# Side-chain swaps in a minibinder against hydroxymyristoyl-ACP dehydratase

The target is hydroxymyristoyl-ACP dehydratase from Bacteroidota.

Target sequence: MLVQGKPILDIIPQRPPFVMIDALVECDRTSSISGLYITEDNIFSENGLFTEPGLIENIAQTVAAGASYYFKNFGDGGDEVPMGYIGAIKDLEINFLPKVNSNITTEVKTMHEILDITIIVGKVFSDGKLAAECSMKIFIDRANEILKL

Starting binder sequence: MDFGIIIVADEKKEEKAKEVVKEFKEDPEKFVEKVKDLEYLIKLLRNLVKDDDEDEDDLPEMEAEEFENGAVYAEARDKNKNLKGYIKVFKDN

Co-folded model of the target and the binder:
Amino acid sequence: MLVQGKPILDIIPQRPPFVMIDALVECDRTSSISGLYITEDNIFSENGLFTEPGLIENIAQTVAAGASYYFKNFGDGGDEVPMGYIGAIKDLEINFLPKVNSNITTEVKTMHEILDITIIVGKVFSDGKLAAECSMKIFIDRANEILKL
Amino acid sequence: MDFGIIIVADEKKEEKAKEVVKEFKEDPEKFVEKVKDLEYLIKLLRNLVKDDDEDEDDLPEMEAEEFENGAVYAEARDKNKNLKGYIKVFKDN
Repeated sequence: MLVQGKPILDIIPQRPPFVMIDALVECDRTSSISGLYITEDNIFSENGLFTEPGLIENIAQTVAAGASYYFKNFGDGGDEVPMGYIGAIKDLEINFLPKVNSNITTEVKTMHEILDITIIVGKVFSDGKLAAECSMKIFIDRANEILKL
Repeated sequence: MDFGIIIVADEKKEEKAKEVVKEFKEDPEKFVEKVKDLEYLIKLLRNLVKDDDEDEDDLPEMEAEEFENGAVYAEARDKNKNLKGYIKVFKDN
């Protein structure tokens, strides 16, 4: 467990009510694993289920958190403030929607990384079963070091 | 006051999405005031998800919401309820 709870806000640009991870379990340069406990009051929970926008955000935030954590802890030691990103969905396959009051685990792997463009595949697991899989193109726009003032 | 923006759009609309983010970054406070008009937010999203060769009868369904903390969200779905994209704008607490 690398990051858990409120400190997650230091490694993703999203803020409430759009925070869709609550833990970063593992990461290396090309992969990350996150966790989320899905509550009934989550904005993407409907009829007791965690819906498609939540799954997409969960995958995207896993990418952002892993990249930010890796850069901060294994990079040149500079601070980096997350700003925002643009995602493009290439493929989304949903086998089932996770239930409210359950935990999901999300695994992302970087397939290609060219300049500020990252292509990833994300997999969301609920109760040990593959709930969703998504291929995404991610553009991460980061604040420069001037924001350290 | 810090703000964030997240856009999920069709891959073909990548450059248009970058233009929206650029406008946001140039003047975040002005951008936030504009998108409090949810019809404007929906218009932005429509331009990011509309396929040029789609039938006019197959236009995406749009929904938008403002939350109590001032965050705004809009999403677009096709006629089969598949998510086509979304925009959200939020504040740093």

All structures and outcomes here are computed rather than measured, and real binding may differ.

## Trial 1: Leu83Val

Leu83Val, in a binder loop, comes out behind the starting design in the prediction and is dropped. Leucine rests against target Glu52, Pro53 and Ile56, and its backbone hydrogen-bonds to Glu52. The shorter, beta-branched valine may not reach this helical patch, but the variant has no reliable placement to confirm that.

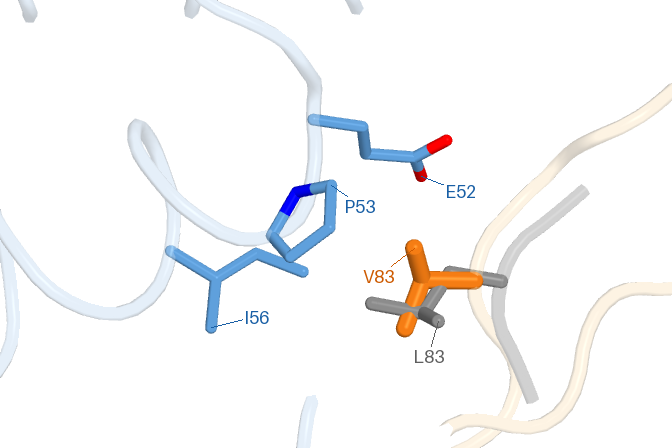
Leu83Val beside target Glu52, Pro53 and Ile56, with the old side chain gray, the new one orange and target residues blue. Only one of the repeated predictions is pictured each time, with dashes for its possible hydrogen bonds; only those that persist from model to model count as bonds in the text.

## Trial 2: Val8Thr/Glu75Asn/Asp92Leu

The calculation disfavors Val8Thr/Glu75Asn/Asp92Leu, so the starting design stays. On the binder's strands, Val8 contacts target Ile89 and Glu75 grazes target Pro53, while loop residue Asp92 forms a salt bridge with target Arg15. The variant's binding mode is uncertain. A hydroxyl at a nonpolar contact or the lost charge pair could be responsible, though no swap is isolated.

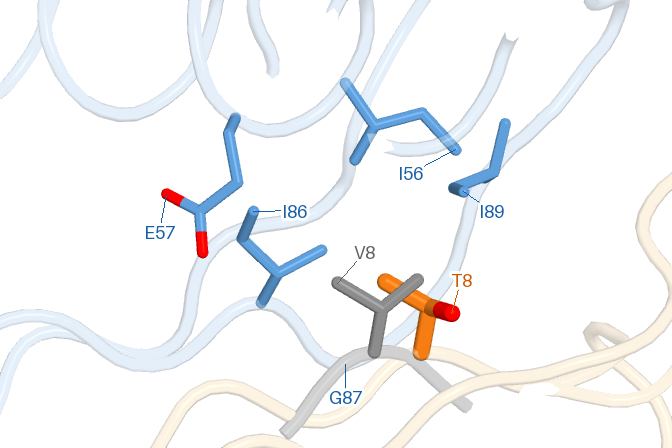
Val8Thr near target Ile56, Gly87 and Ile89.

## Trial 3: Lys88Arg

Predicted affinity is higher with Lys88Arg, on the binder's fourth strand, and the swap is kept. Like lysine, arginine lies against target Phe18 and pairs with target Glu57. Its flat, charged tip may better suit a site with both a ring and an acid. However, the binder also shifts, and its Asp92 loses the salt bridge to target Arg15, so the contacts give no clear explanation.

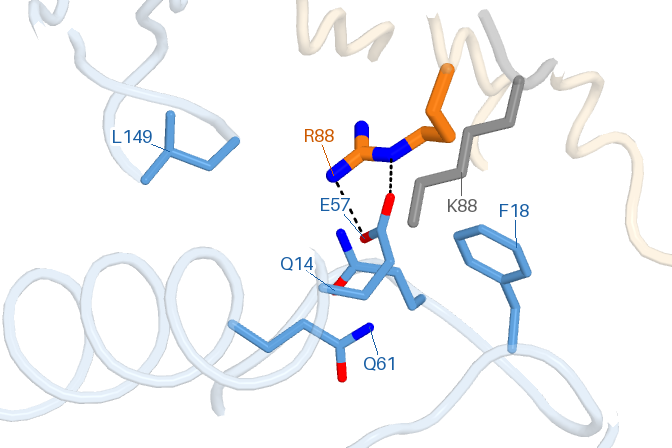
Lys88Arg among target Gln14, Phe18 and Glu57.

## Trial 4: Glu11His

Glu11His, in the binder's first helix, underperforms the best design so far in silico and is discarded. Glutamate forms a salt bridge with target Lys90, whereas histidine merely touches it. A mostly neutral ring probably cannot replace the negative charge beside this lysine.

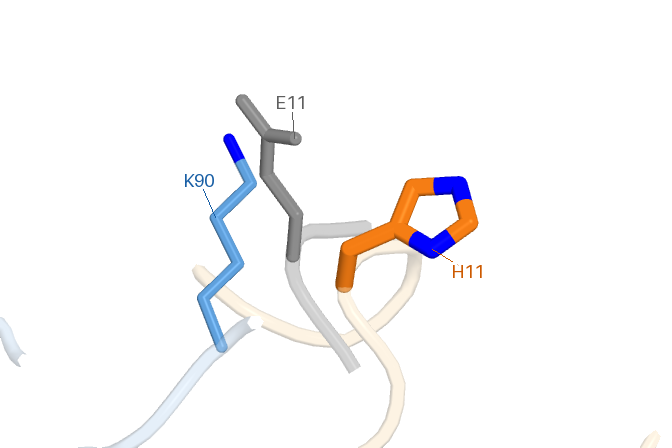
Glu11His beside target Lys90.

## Trial 5: Asp2Glu/Val21Ile

Asp2Glu/Val21Ile comes out ahead in the prediction, and both swaps carry forward. In the binder's opening loop, Asp2 has no stable partner, but the longer glutamate reaches target Met83. In the first helix, Val21 contacts target Tyr85, while isoleucine meets target Gly87 and Phe139. Extra reach at either position may improve the fit.

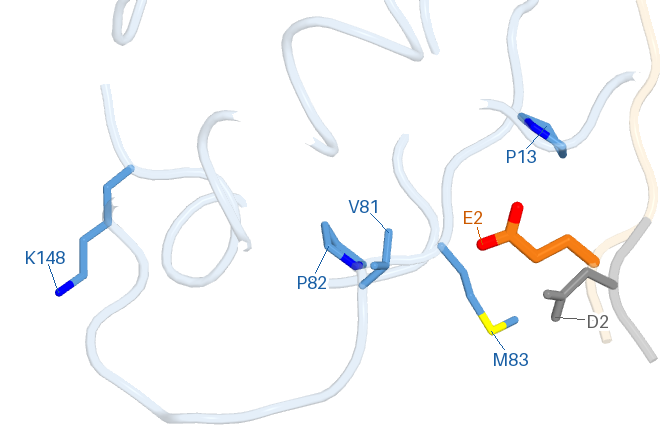
Asp2Glu near target Pro13, Pro82 and Met83.

## Trial 6: Arg88Tyr

The calculation favors Arg88Tyr, which becomes the best design so far. Tyrosine keeps the contact with target Phe18, replaces the salt bridge to target Glu57 with a hydrogen bond, and also lies against target Gln14. An aromatic ring thus appears to suit this site better than either positive side chain. The binder shifts as well, and new backbone hydrogen bonds from its Ile5 to target Met83 and Tyr85 may contribute.

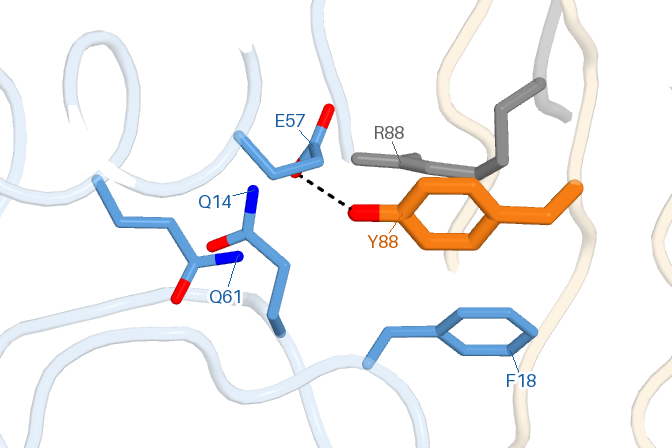
Arg88Tyr among target Gln14, Phe18 and Glu57.

## Trial 7: Ile5Gln/Phe90Gln

With Ile5Gln/Phe90Gln, predicted affinity is higher, and both swaps are retained. On the binder's fourth strand, Phe90 sits against target Pro13, Gln14, Arg15 and Phe18. Glutamine preserves most of that packing and hydrogen-bonds to the backbone of Pro13 and Arg15, which phenylalanine's ring cannot do.

On the first strand, Gln5 only brushes the target and loses the backbone bonds of Ile5, while binder Ile6 takes over from Ile7 in pairing with target Tyr85 and Gly87. Either the new amide bonding or the altered strand alignment could explain the gain.

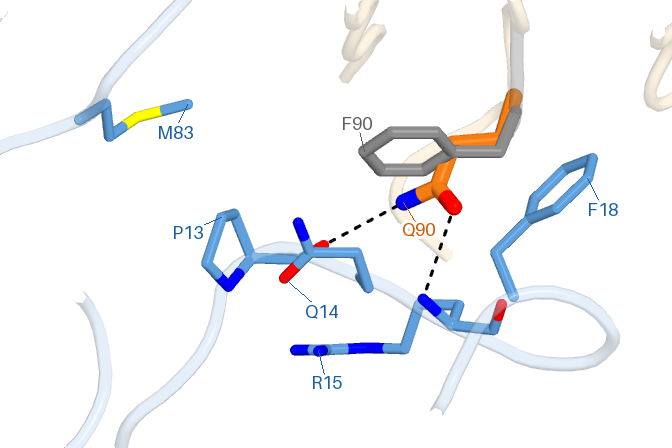
Phe90Gln beside target Pro13, Gln14, Arg15 and Phe18.

## Trial 8: Gly4Pro/Ala9Leu/Arg46Gln

Gly4Pro/Ala9Leu/Arg46Gln outperforms the best design so far in silico and replaces it. Binder Gly4, on the first strand, and Ala9, in the following loop, scarcely reach the target. Proline now rests on target Tyr85, and leucine on target Ile56 and Ile89. Position 46, in the third helix, has no lasting contact either way.

Added nonpolar packing is a plausible cause, although the swaps are not separated. Binder Gln5 also takes over the hydrogen bonds to target Gln14 and Glu57 from binder Tyr88.

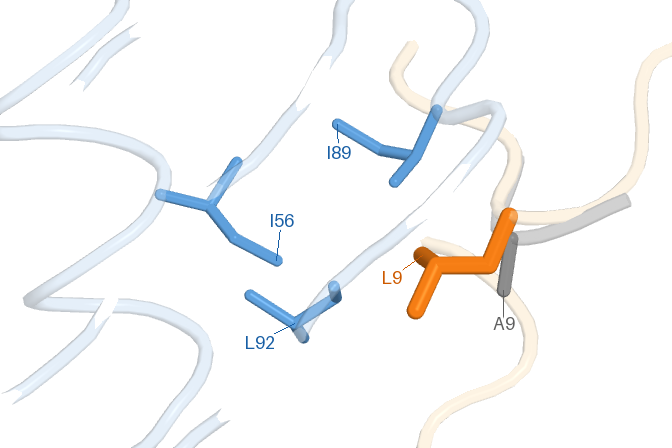
Ala9Leu near target Ile56, Ile89 and Leu92.

## Trial 9: Glu63Lys/Glu65Lys

Glu63Lys/Glu65Lys leaves predicted affinity about the same and is not adopted. Neither glutamate, on the binder's second strand, steadily engages the target. Afterward, Lys63 just grazes target Glu46 and Lys65 remains free, so these charges probably lie too far out to matter.

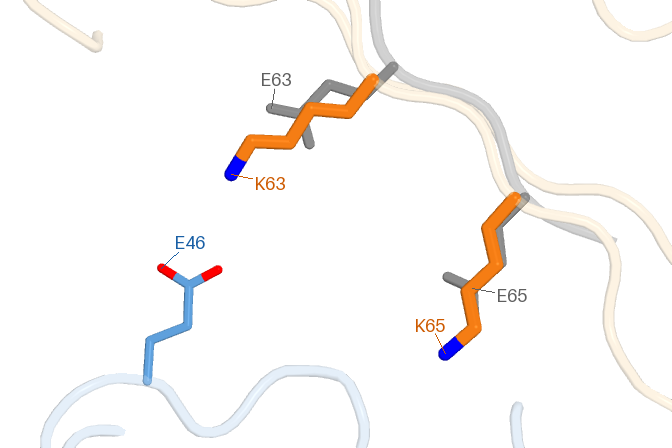
Glu63Lys/Glu65Lys with target Glu46.

## Trial 10: Ile6Met/Phe24Ala/Arg77Val

Ile6Met/Phe24Ala/Arg77Val falls far behind in the prediction and is rejected. On the binder's first strand, Met6 touches target Ile86 and keeps the backbone bond to target Gly87, but loses the one to Tyr85. Binder Phe3 and Pro4 also leave that tyrosine, and Phe24Ala, in the first helix, removes a faint contact with it. On the third strand, Val77 cannot form arginine's salt bridge to target Glu52. The large drop may reflect disruption around target Tyr85, the missing charge pair, or both.

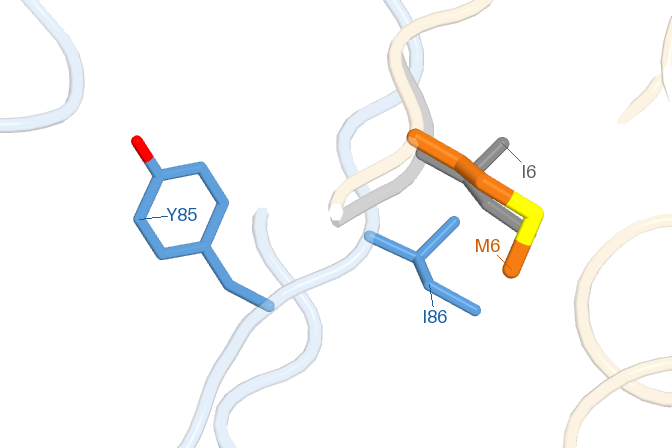
Ile6Met beside target Tyr85 and Ile86.

## Trial 11: Lys18Leu

Lys18Leu roughly ties in silico, leaving the best design so far unchanged. From the binder's first helix, lysine leans on target Ile86 and Phe139, while leucine meets target Phe139 and Leu149. Lysine's carbon chain may already supply the nonpolar surface needed here.

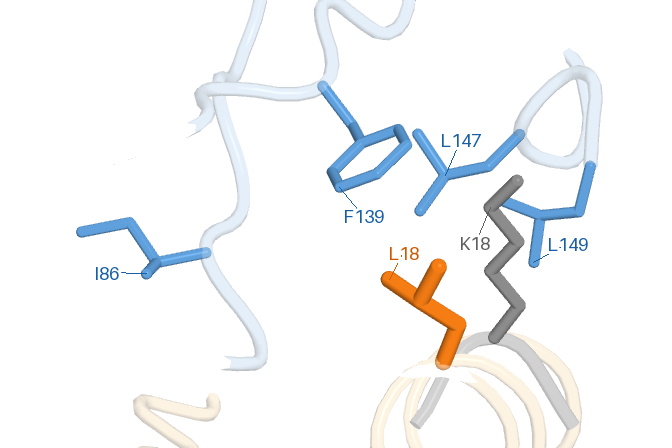
Lys18Leu among target Ile86, Phe139 and Leu149.

## Trial 12: Asp57Glu/Glu66Lys

The calculation shows no clear preference for Asp57Glu/Glu66Lys, and neither swap is kept. Binder positions 57, in a loop, and 66, on the second strand, lack stable target contacts before and after, which probably explains their tolerance.

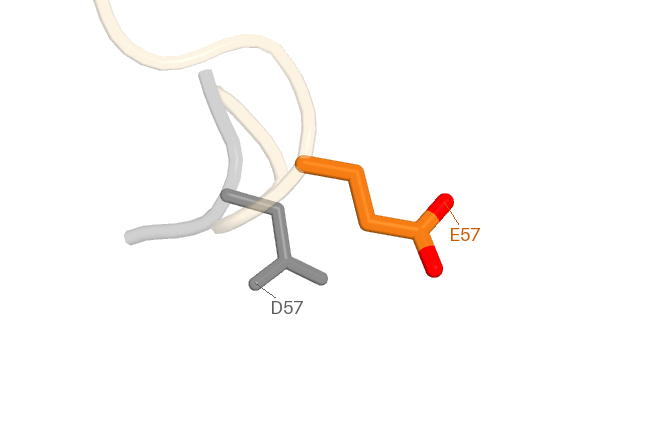
Binder Asp57Glu, with no target residue close enough to draw.

## Trial 13: Lys18Leu/Lys36Gln

Lys18Leu/Lys36Gln comes out about level in the prediction and is set aside. Binder Leu18 holds the contact with target Phe139 but not Ile86. Position 36, in the second helix, stays out of the interface, consistent with an outcome like that of Lys18Leu alone.

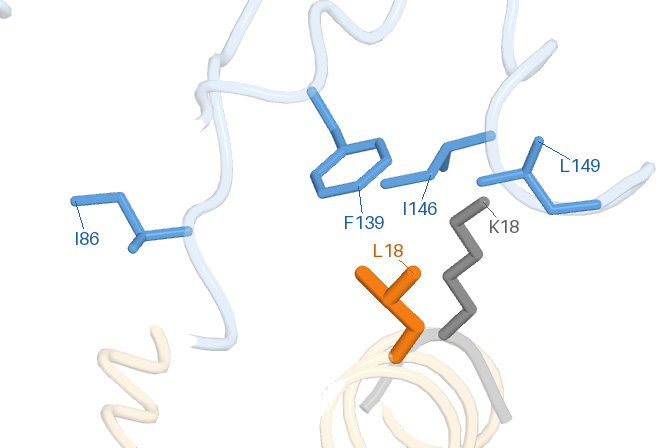
Lys18Leu near target Ile86, Phe139 and Ile146.

## Trial 14: Ile7Val/Lys18Leu

Predicted affinity changes little with Ile7Val/Lys18Leu, so the best design so far stands. On the binder's first strand, Ile7 touches target Ile56, Gly87 and Ile89, whereas the smaller valine retains only Ile89. Binder Leu18 again meets target Phe139. Trimming position 7 may be tolerable because binder Leu9 also covers target Ile56.

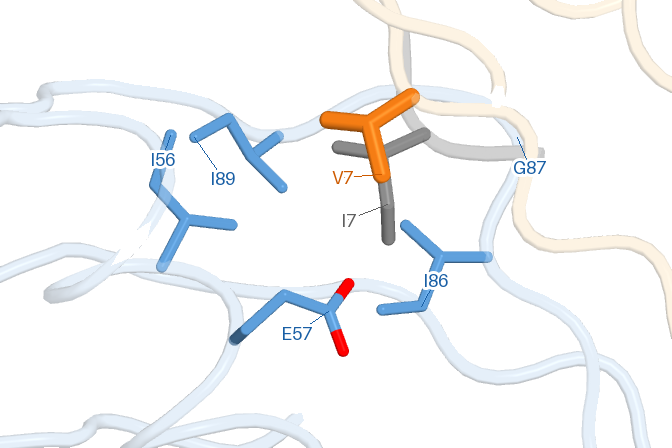
Ile7Val near target Ile56, Gly87 and Ile89.

## Trial 15: Lys18Leu/Leu48Ile/Asp55Glu

Lys18Leu/Leu48Ile/Asp55Glu performs much like the best design so far in silico and is not carried forward. Binder Leu18 contacts target Ile86 and Phe139, just as lysine does. The conservative swaps at 48, in the third helix, and 55, in a loop, involve no persistent target contact and apparently add little.

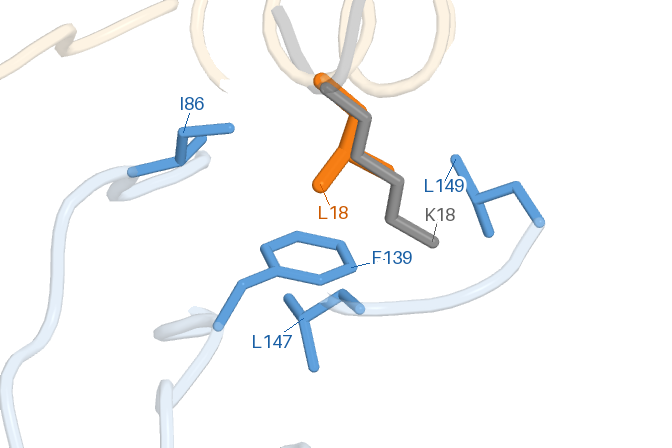
Lys18Leu near target Ile86, Phe139 and Leu147.

## The final design and what the target favors

The overall best design comes from trial 8 and is far ahead of the start in the prediction. It carries Asp2Glu/Gly4Pro/Ile5Gln/Ala9Leu/Val21Ile/Arg46Gln/Lys88Tyr/Phe90Gln.

Final binder sequence: MEFPQIIVLDEKKEEKAKEVIKEFKEDPEKFVEKVKDLEYLIKLLQNLVKDDDEDEDDLPEMEAEEFENGAVYAEARDKNKNLKGYIYVQKDN

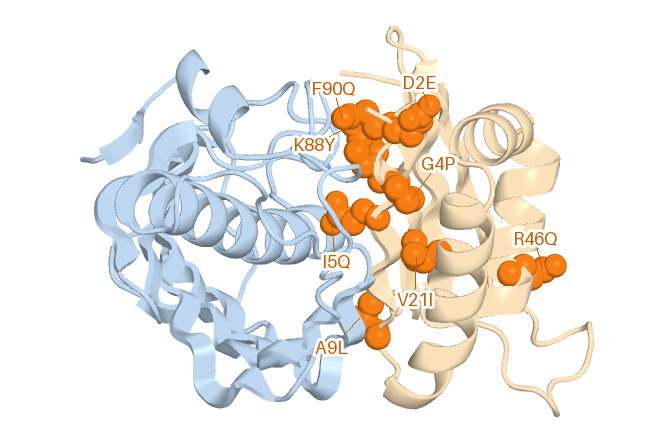
The final complex, with the target pale blue, the binder pale orange and side chains that differ from the start as orange spheres.

The predictions favor a binder strand whose backbone, at positions 6 and 8, pairs with target Tyr85, Gly87 and Ile89. Around it they favor nonpolar side chains: binder Pro4 and Ile21 against target Tyr85, and Leu9 against target Ile56 and Ile89. Position 18 accepts lysine or leucine against target Phe139.

Near target Gln14 and Phe18, the calculation prefers tyrosine at binder position 88 over arginine, and arginine over lysine. The untested binder aromatics Phe67 and Tyr73 also cover that phenylalanine. Glutamines supply hydrogen bonds, from position 90 to the backbone of target Pro13 and Arg15, and from position 5 to target Gln14 and Glu57. Apart from position 88, the gains belong to combined swaps.

The predictions also favor keeping an acid at binder position 11, near target Lys90 and Lys137, and leucine rather than valine at 83. Less directly, they argue against making position 8 polar, removing the salt bridge from binder Arg77 to target Glu52, or loosening the packing around target Tyr85. Swaps confined to positions outside the interface bring no clear predicted benefit.